# Designing a minibinder against Rhizopus dUTPase

The target was deoxyuridine 5'-triphosphate nucleotidohydrolase (dUTPase) from Rhizopus, an enzyme that hydrolyzes dUTP.

Target sequence: MSNSPQLLIKRLSEHAKLPTRGSAHAAGYDIYCAHDIIIPAKGKAIVATDISLAIPIGHYGRVAPRSGLASKHHLDTGAGVIDADYRGPLGVLMFNFSEQDYEVKRGDRVAQLILEKISTPEVVEVDSLEESVRGVGGFGSTGYQ

The binder was a helical protein of 94 residues.

Starting sequence: GKKKIEKEVKKFEKIVKKFKKEYGKKKSENDQYKIQYEAYQVLLPLQQYLLKKGMKEEVKEAIKVFNENEDDYEKYIDYYVKLFKKAVKEDLKQ

Co-folded model of the target and the binder:
């Protein structure tokens, strides 16, 4: 029996596709468009996925662009921090920096979801910080070789 | 005919009414999740209808109006009802 955390997905309609990884070493899960939409030239739009999710505690979800869409169609993603307790529908905010409208079709992969471990320690104000090797300069001593 | 128009418009008005009932009490919160939820609940059904009817320019206009008023549904919701009604009427002219 595995005790590994799970990425729980709820499909909100019959059009939803479950996130998938392209290979055993893929950093992210492909996220699929559930409904046709136009991302206007020089504009932005929210692409519906018709899923909601439960990201494992201790992680957040990062919605990142797909490299091909970014390089070939000038599409980028925004506002892609998904908290572990978010249960609303997952939307993919997409910017279109090109001169042409981009038509997204149902079933297209529009982004990738990366699960990243995070630490959220208590914020403590202090009057001073302990000196470090880096200090304020960003380099070590003059003896660096 | 006319009954089909009334049926389609009533479906969208019901969506809007449900959205206002469930969501409007928390209109002071302005975060990305709220904006995404608004788009999902109201803009999406409108886009689906418009695209189904081949009305791509109307989709882009709806998106523009949403983007200009992302955190205040009261500024765009009446416009959306009017746009939907117009689209249904134009569909019947064909």
């Amino acid at each position: 029996m595995s005790n590994s955390p799970q990425l729980l997905i709820k499909r909100l309609s019959e059009h939803a596709k479950l996130p998938t990884r392209g290979s055993a070493h893929a950093a992210g899960y492909d996220i699929y468009c559930a409904h046709d939409i136009i991302i206007p030239a020089k504009g932005k739009a929210i692409v519906a996925t018709d899923i909601s999710l439960a990201i494992p505690i201790g992680h957040y979800g990062r919605v990142a662009p797909r490299s091909g869409l970014a390089s070939k169609h000038h599409l980028d993603t925004g506002a892609g921090v998904i908290d572990a307790d978010y249960r609303g529908p997952l939307g993919v905010l997409m910017f279109n920096f090109s001169e042409q409208d981009y038509e997204v079709k149902r079933g297209d992969r529009v982004a990738q979801l990366i699960l990243e471990k995070i630490s959220t320690p208590e914020v403590v104000e202090v009057d001073s910080l302990e000196e470090s090797v880096r200090g304020v300069g960003g380099f070590g001593s003059t003896g660096y070789q | 005919g006319k009954k089909k128009i009334e049926k389609e418009v009533k479906k969208f008005e019901k969506i809007v009414k449900k959205f206002k009932k469930e969501y409007g009490k928390k209109k002071s919160e302005n975060d990305q999740y709220k904006i995404q939820y608004e788009a999902y609940q109201v803009l999406l059904p409108l886009q689906q209808y418009l695209l189904k009817k081949g009305m791509k320019e109307e989709v882009k206009e709806a998106i523009k109006v949403f983007n200009e008023n992302e955190d205040d549904y009261e500024k765009y919701i009446d416009y959306y009802v009017k746009l939907f009604k117009k689209a249904v009427k134009e569909d019947l002219k064909q």

Binder helices 2 and 3 faced a site that included the target's strand residues I37, I38, I46 and A48 and loop residues such as H35, D36, D50 and P89. All structures, and every gain or loss described, were computed rather than measured. Each variant was compared with the best design so far, called the parent.

## 1. Y33F+Y37E+A39P+Q48E

These replacements lay in helix 2. Binder Y33 had hydrogen-bonded to target V81 and D83, while binder Y37, A39 and Q48 touched target P89, I46 and H35, respectively.

The variant ranked below the parent in predicted binding. The pose shifted, binder F33 lacked the hydrogen bonds, and P39 lost target I46. Binder E48 paired with target R106 but approached the like-charged D36. Lost bonds, repulsion or a helix-straining proline could each have contributed.

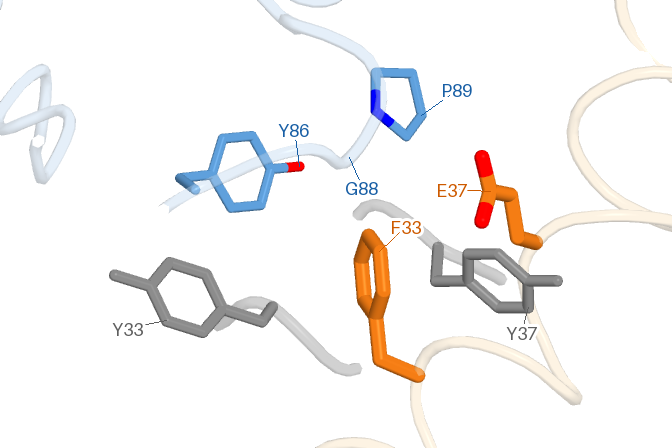
Y33F and Y37E near target Y86, G88 and P89, with the old binder laid onto the new pose (old side chains gray, new orange, target residues blue). Throughout, dashed lines are the polar contacts of just the one model drawn; the text follows the consensus of the predictions, so the two can differ.

## 2. Q36N+D72N+D78K

Binder Q36 had hydrogen-bonded to the backbone of target G91. Binder D72 and D78 had no steady target contact.

This binder was predicted to bind far more weakly than the parent. No reliable pose emerged, so contacts could not explain the drop.

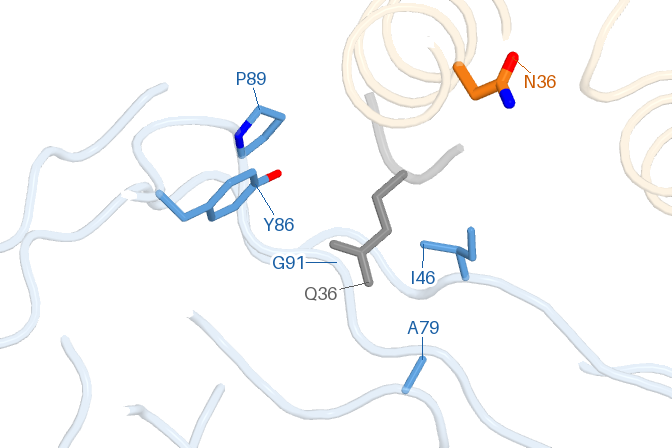
Q36N near target I46, A79 and G91, with the variant laid onto the parent's pose.

## 3. Y40F+Q41H+L44A

In helix 2, binder Y40 had hydrogen-bonded to target D50 and lain against A48 and P89. Binder L44 covered target H35 and A48, while Q41 made no lasting contact.

The modelled complex held together less tightly than the parent's. In a shifted pose, binder F40 moved to target I37 and I46, H41 took over the bond to target D50, and A44 kept only H35. These plausible contacts left the loss unexplained.

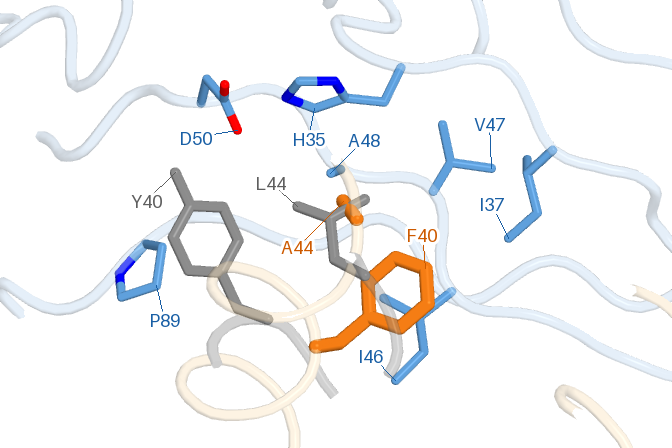
Y40F and L44A near target H35, I37, I46, A48 and D50.

## 4. Y33F+Q48M+K60R+E70S

Binder Y33 and Q48 had supplied hydrogen bonds to the target. Binder K60 and E70 formed salt bridges with target D101 and K44, respectively.

In predicted binding, this was a large step backward. The placement was too uncertain to read, though disturbing several polar anchors together may have been the cause.

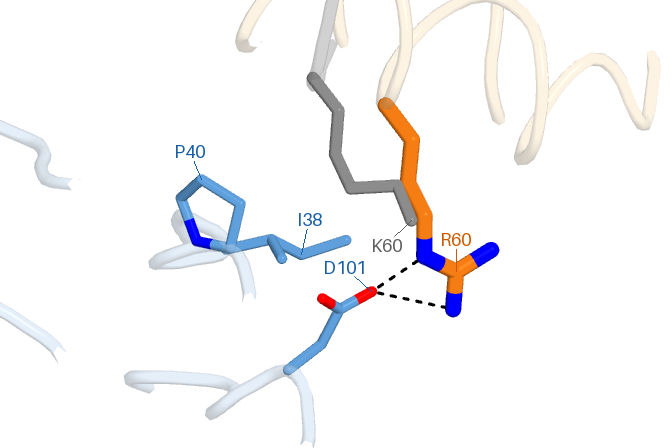
K60R near target I38, P40 and D101.

## 5. Q36N+Y37I+Y40F+L44A

Along helix 2, binder Q36 had touched target G91, Y37 had met P89, Y40 had bonded to D50, and L44 had covered H35 and A48.

Following these replacements, the complex was predicted to be more stable, and the variant became the parent. Binder I37 nestled against target I46, P89 and G91, binder F40 met target I37 and I46, and N36 only grazed I46. Better hydrophobic packing probably helped. Only Y37I had not appeared in a losing variant, but its effect was not isolated.

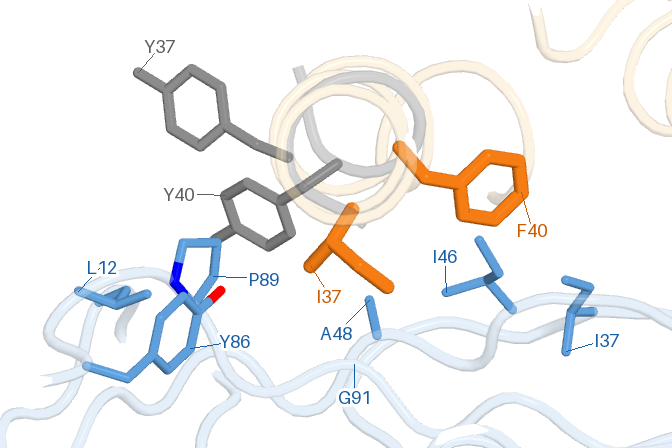
Y40F and Y37I near target I37, I46, P89 and G91.

## 6. I37V+I63H+E70L

Binder I37 had touched target I46, P89 and G91. Binder I63, in helix 3, rested on target I37 and P40, and loop residue E70 paired with target K44.

The variant likely ranked below the parent as a binder. The shorter V37 lost target G91, H63 left target I37 while bonding to the K44 backbone, and L70 lost the salt bridge. The new bond apparently did not offset these losses.

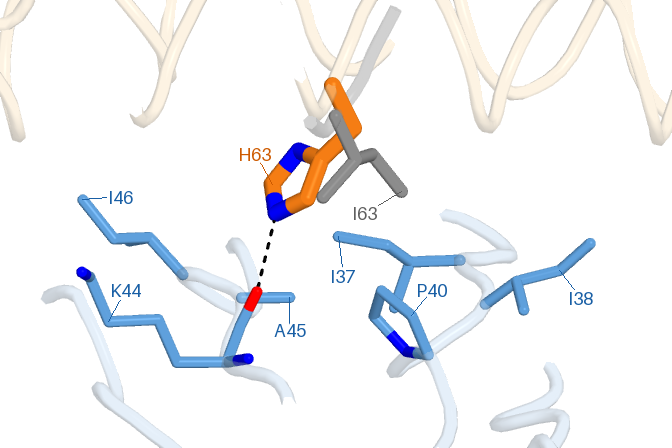
I63H near target I37, P40, K44 and A45.

## 7. Q41I+L51T

In the current parent, binder Q41 hydrogen-bonded to target D50, and L51, further along helix 2, lay across target D36, I37 and I38.

This binder was expected to bind much more weakly. Binder I41 touched target A48 and P89 but could not hydrogen-bond through its side chain, and T51 lost steady contact. Losing either the polar anchor or the leucine's coverage could have been costly.

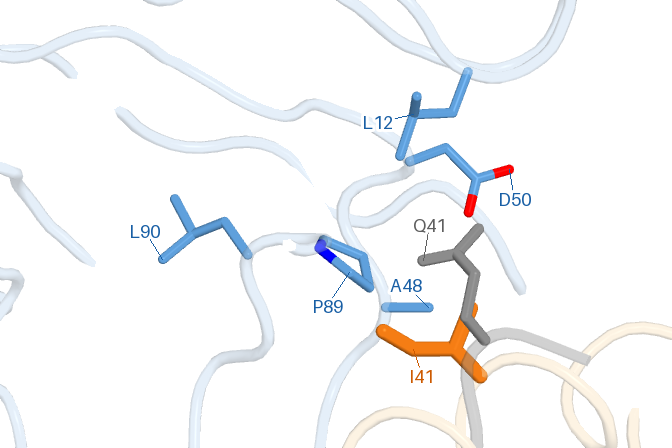
Q41I near target A48, D50 and P89.

## 8. Q41H+K52D+Y73P

Binder Q41 had touched target D50 and P89. Neither K52 in helix 2 nor Y73 in helix 4 engaged the target consistently.

The complex was predicted to bind more tightly, making this variant the parent. Binder H41 kept the bond to target D50 and also reached L12. Binder D52 sat near the like-charged target D36, and P73 made no steady contact. Histidine's broader, still polar surface was the likeliest benefit, although Q41H had not rescued variant 3.

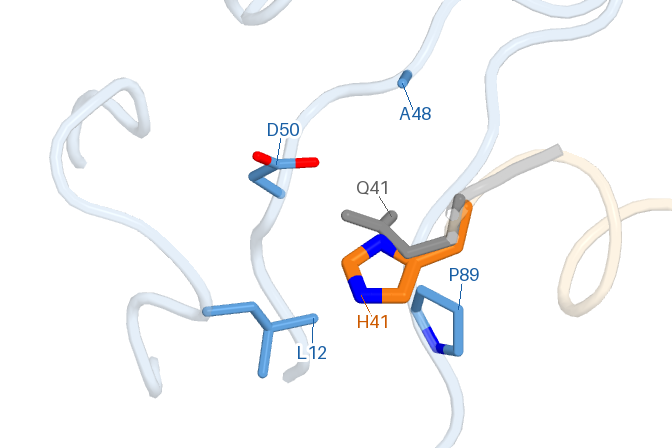
Q41H near target L12, D50 and P89.

## 9. F19Y+F40Y+H41L+D52K

Binder F40 had touched target I37 and I46, H41 had bonded to target D50, and D52 lay near target D36. Binder F19, in helix 1, had no stable target contact.

For computed binding, this was a step back. Binder Y40 kept the same neighbors and K52 removed the like-charge pairing, but L41 lost the hydrogen bond, and binder I37 slipped off target P89 and G91. As in variant 7, position 41 seemed to need polarity.

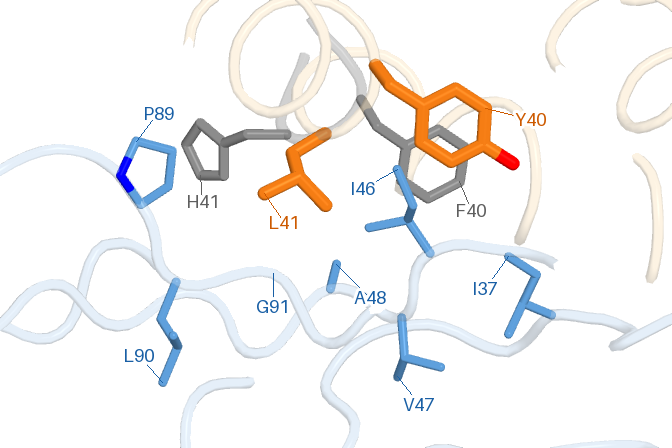
H41L and F40Y near target I37, I46, A48 and P89.

## 10. E38H+Q48R

In helix 2, binder E38 had rested on target P89, while Q48 hydrogen-bonded to target D36 and R106.

Afterward, the modelled complex was far less stable. Binder H38 still touched target P89, but R48 lost the hydrogen bonds and brought positive charge beside target R106. Neutral glutamine probably suited this spot because it could bond to both an acid and a base without repelling either.

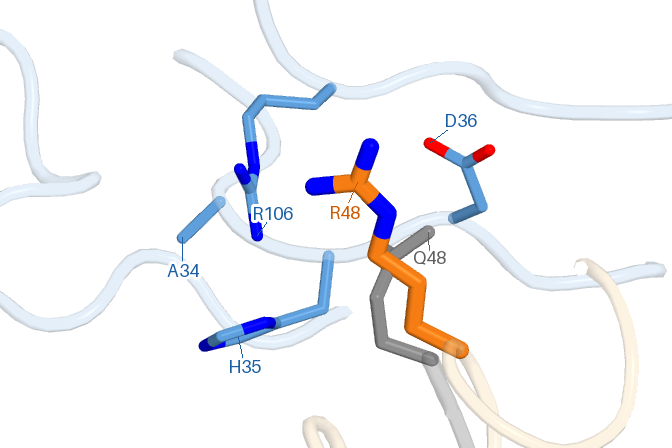
Q48R near target H35, D36 and R106.

## 11. Y33G+F40A

Both old residues were helix 2 aromatics. Binder Y33 had leaned on target A79 and L93, and F40 on target I37 and I46.

The variant ranked above the parent in predicted binding and replaced it. Binder G33 had no steady contact, and A40 kept only target I46. Binder H41 left target L12 and D50, met A48, and hydrogen-bonded to the backbone of T49 and L90. Removing bulk may have let the helix settle into a better fit.

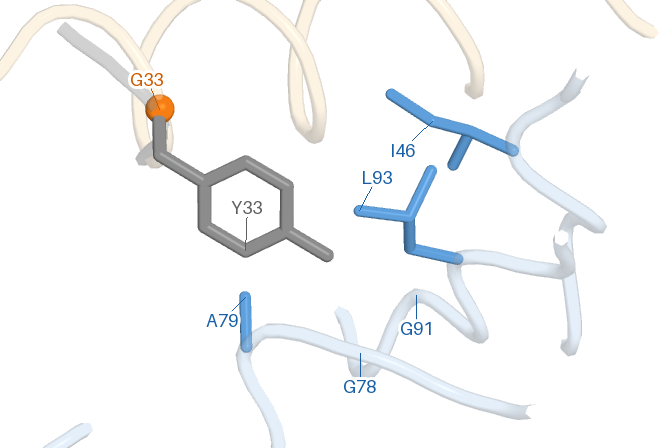
Y33G near target G78, A79 and L93.

## 12. D31E+A40F

Binder D31, in a loop, had made no lasting target contact, and A40 had touched target I46.

This binder was predicted to bind more weakly. Binder F40 regained target I37, but binder I37 lost target I46. Since E31 also made no steady contact, crowding by the ring was the likelier cause, consistent with variant 11.

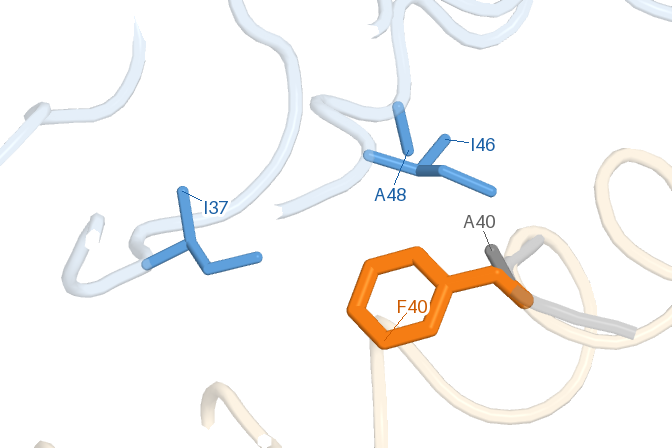
A40F near target I37, I46 and A48.

## 13. A44L+N67Y

Binder A44 had touched target H35, and N67, in helix 3, had hydrogen-bonded to the backbone of target K44.

The modelled complex bound far less tightly. Binder L44 added target I37 and A48, and Y67 bonded to the target I46 backbone instead. However, binder Q47 lost target D36 and I37, and binder F66 lost I46. The larger side chains may have displaced their neighbors.

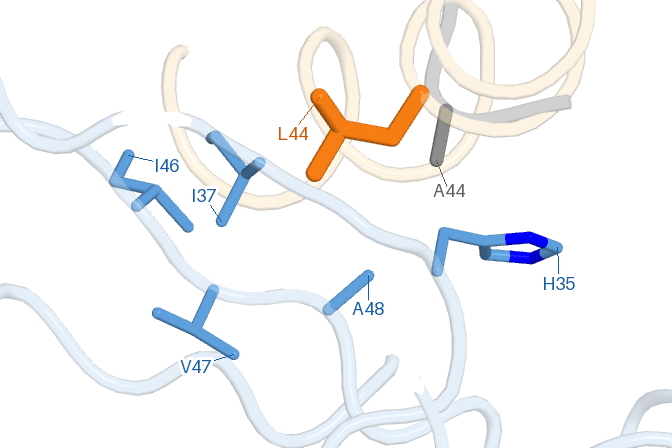
A44L near target H35, I37 and A48.

## 14. K34L+I37R+Q47R+I63Q

Binder K34 had touched target Y86, and binder I37 had met target I46 and P89. Binder Q47 bonded to the target D36 backbone, and I63 covered target I37 and P40.

In expected binding, this fell short of the parent. Binder L34 and R47 preserved their positions' contacts, but R37 only brushed the target. Binder Q63 traded target P40 for a backbone bond to I38, and H41 returned to target D50. Replacing isoleucines with polar residues probably weakened the packing.

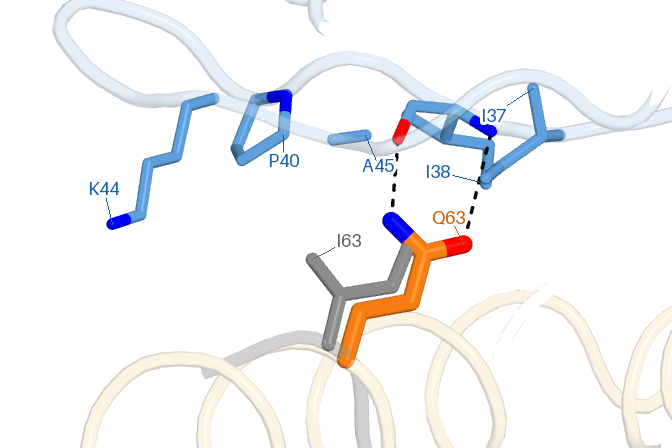
I63Q near target I37, I38 and P40.

## 15. K34L+I63F+E70D

Binder K34 had lain against target Y86, I63 against target I37 and P40, and E70 had paired with target K44.

Following these replacements, predicted stability fell sharply. Binder L34 and D70 retained those interactions, while F63 exchanged target P40 for I38. The ring may have fitted poorly, but the contacts did not explain so large a drop.

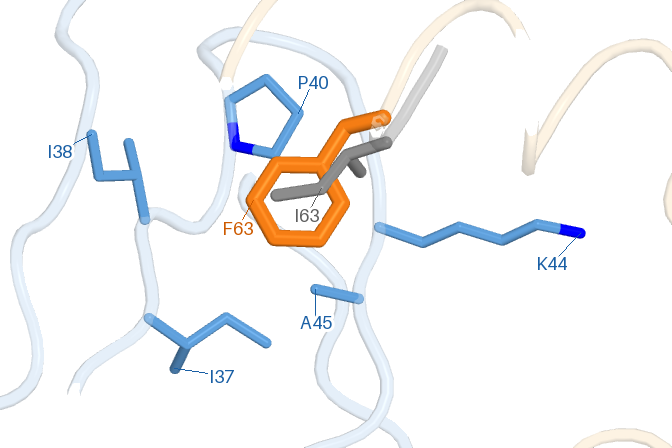
I63F near target I37, I38 and P40.

## 16. A40S+H41N+K60F

Binder A40 had touched target I46, H41 had bonded to the target T49 and L90 backbone, and K60, in helix 3, had paired with target D101.

The variant likely ranked far below the parent as a binder. Binder S40 still met target I46, but N41 kept only P89, and F60 could form no salt bridge. Binder I37 and I63 also lost packing. Anchors on both helices had gone, which probably accounted for the decline.

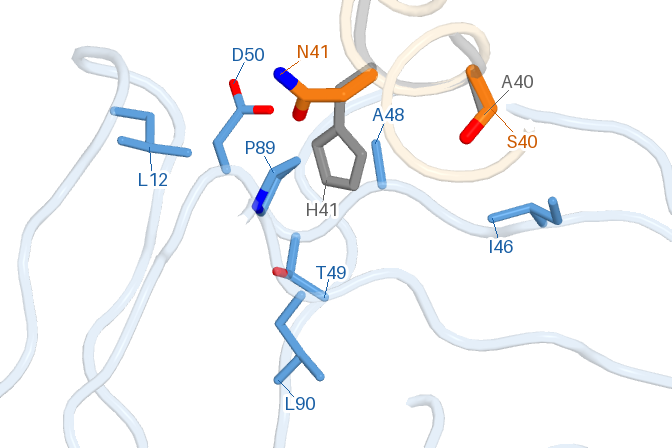
H41N and A40S near target I46, T49, P89 and L90.

## The resulting design

Variant 11 was the best overall, with a confidently modelled interface and far better predicted binding than the start. It carried Y33G+Q36N+Y37I+Y40A+Q41H+L44A+K52D+Y73P.

Final sequence: GKKKIEKEVKKFEKIVKKFKKEYGKKKSENDQGKINIEAAHVLAPLQQYLLDKGMKEEVKEAIKVFNENEDDPEKYIDYYVKLFKKAVKEDLKQ

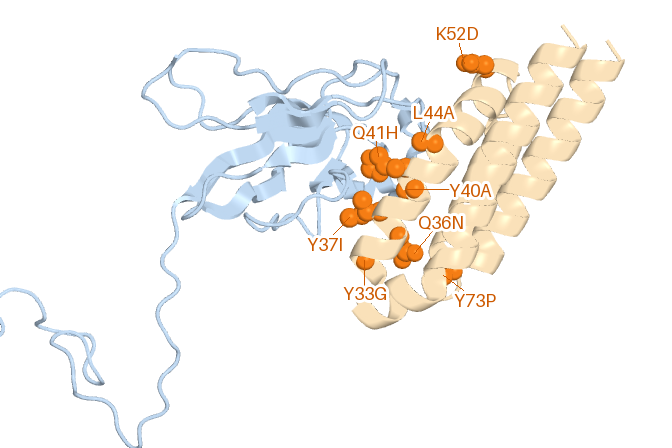
The final complex, with the target pale blue, the binder pale orange and side chains differing from the start as orange spheres.

## What the predictions favored

No replacement was tested alone, so these preferences were inferred. The predictions favored aliphatic binder residues over the target's hydrophobic patch: isoleucine at 37 against target I46 and P89, leucine at 51 against target I37 and I38, and isoleucine at 63 against target I37 and P40. Alanine suited binder positions 40 and 44, and glycine was accommodated at 33.

Around this patch, they favored specific polar partners. Binder H41 bonded to the target T49 and L90 backbone, Q47 to the D36 backbone, Q48 to D36 and R106, and N67 to the K44 backbone. Binder K56, K60 and E70 complemented target E103, D101 and K44, respectively.

The choices to avoid, judging by the predictions, were a purely hydrophobic residue at binder position 41, charge at 37 or 48, a ring at 63, and renewed bulk at 40 or 44, where extra contacts coincided with neighbors losing theirs.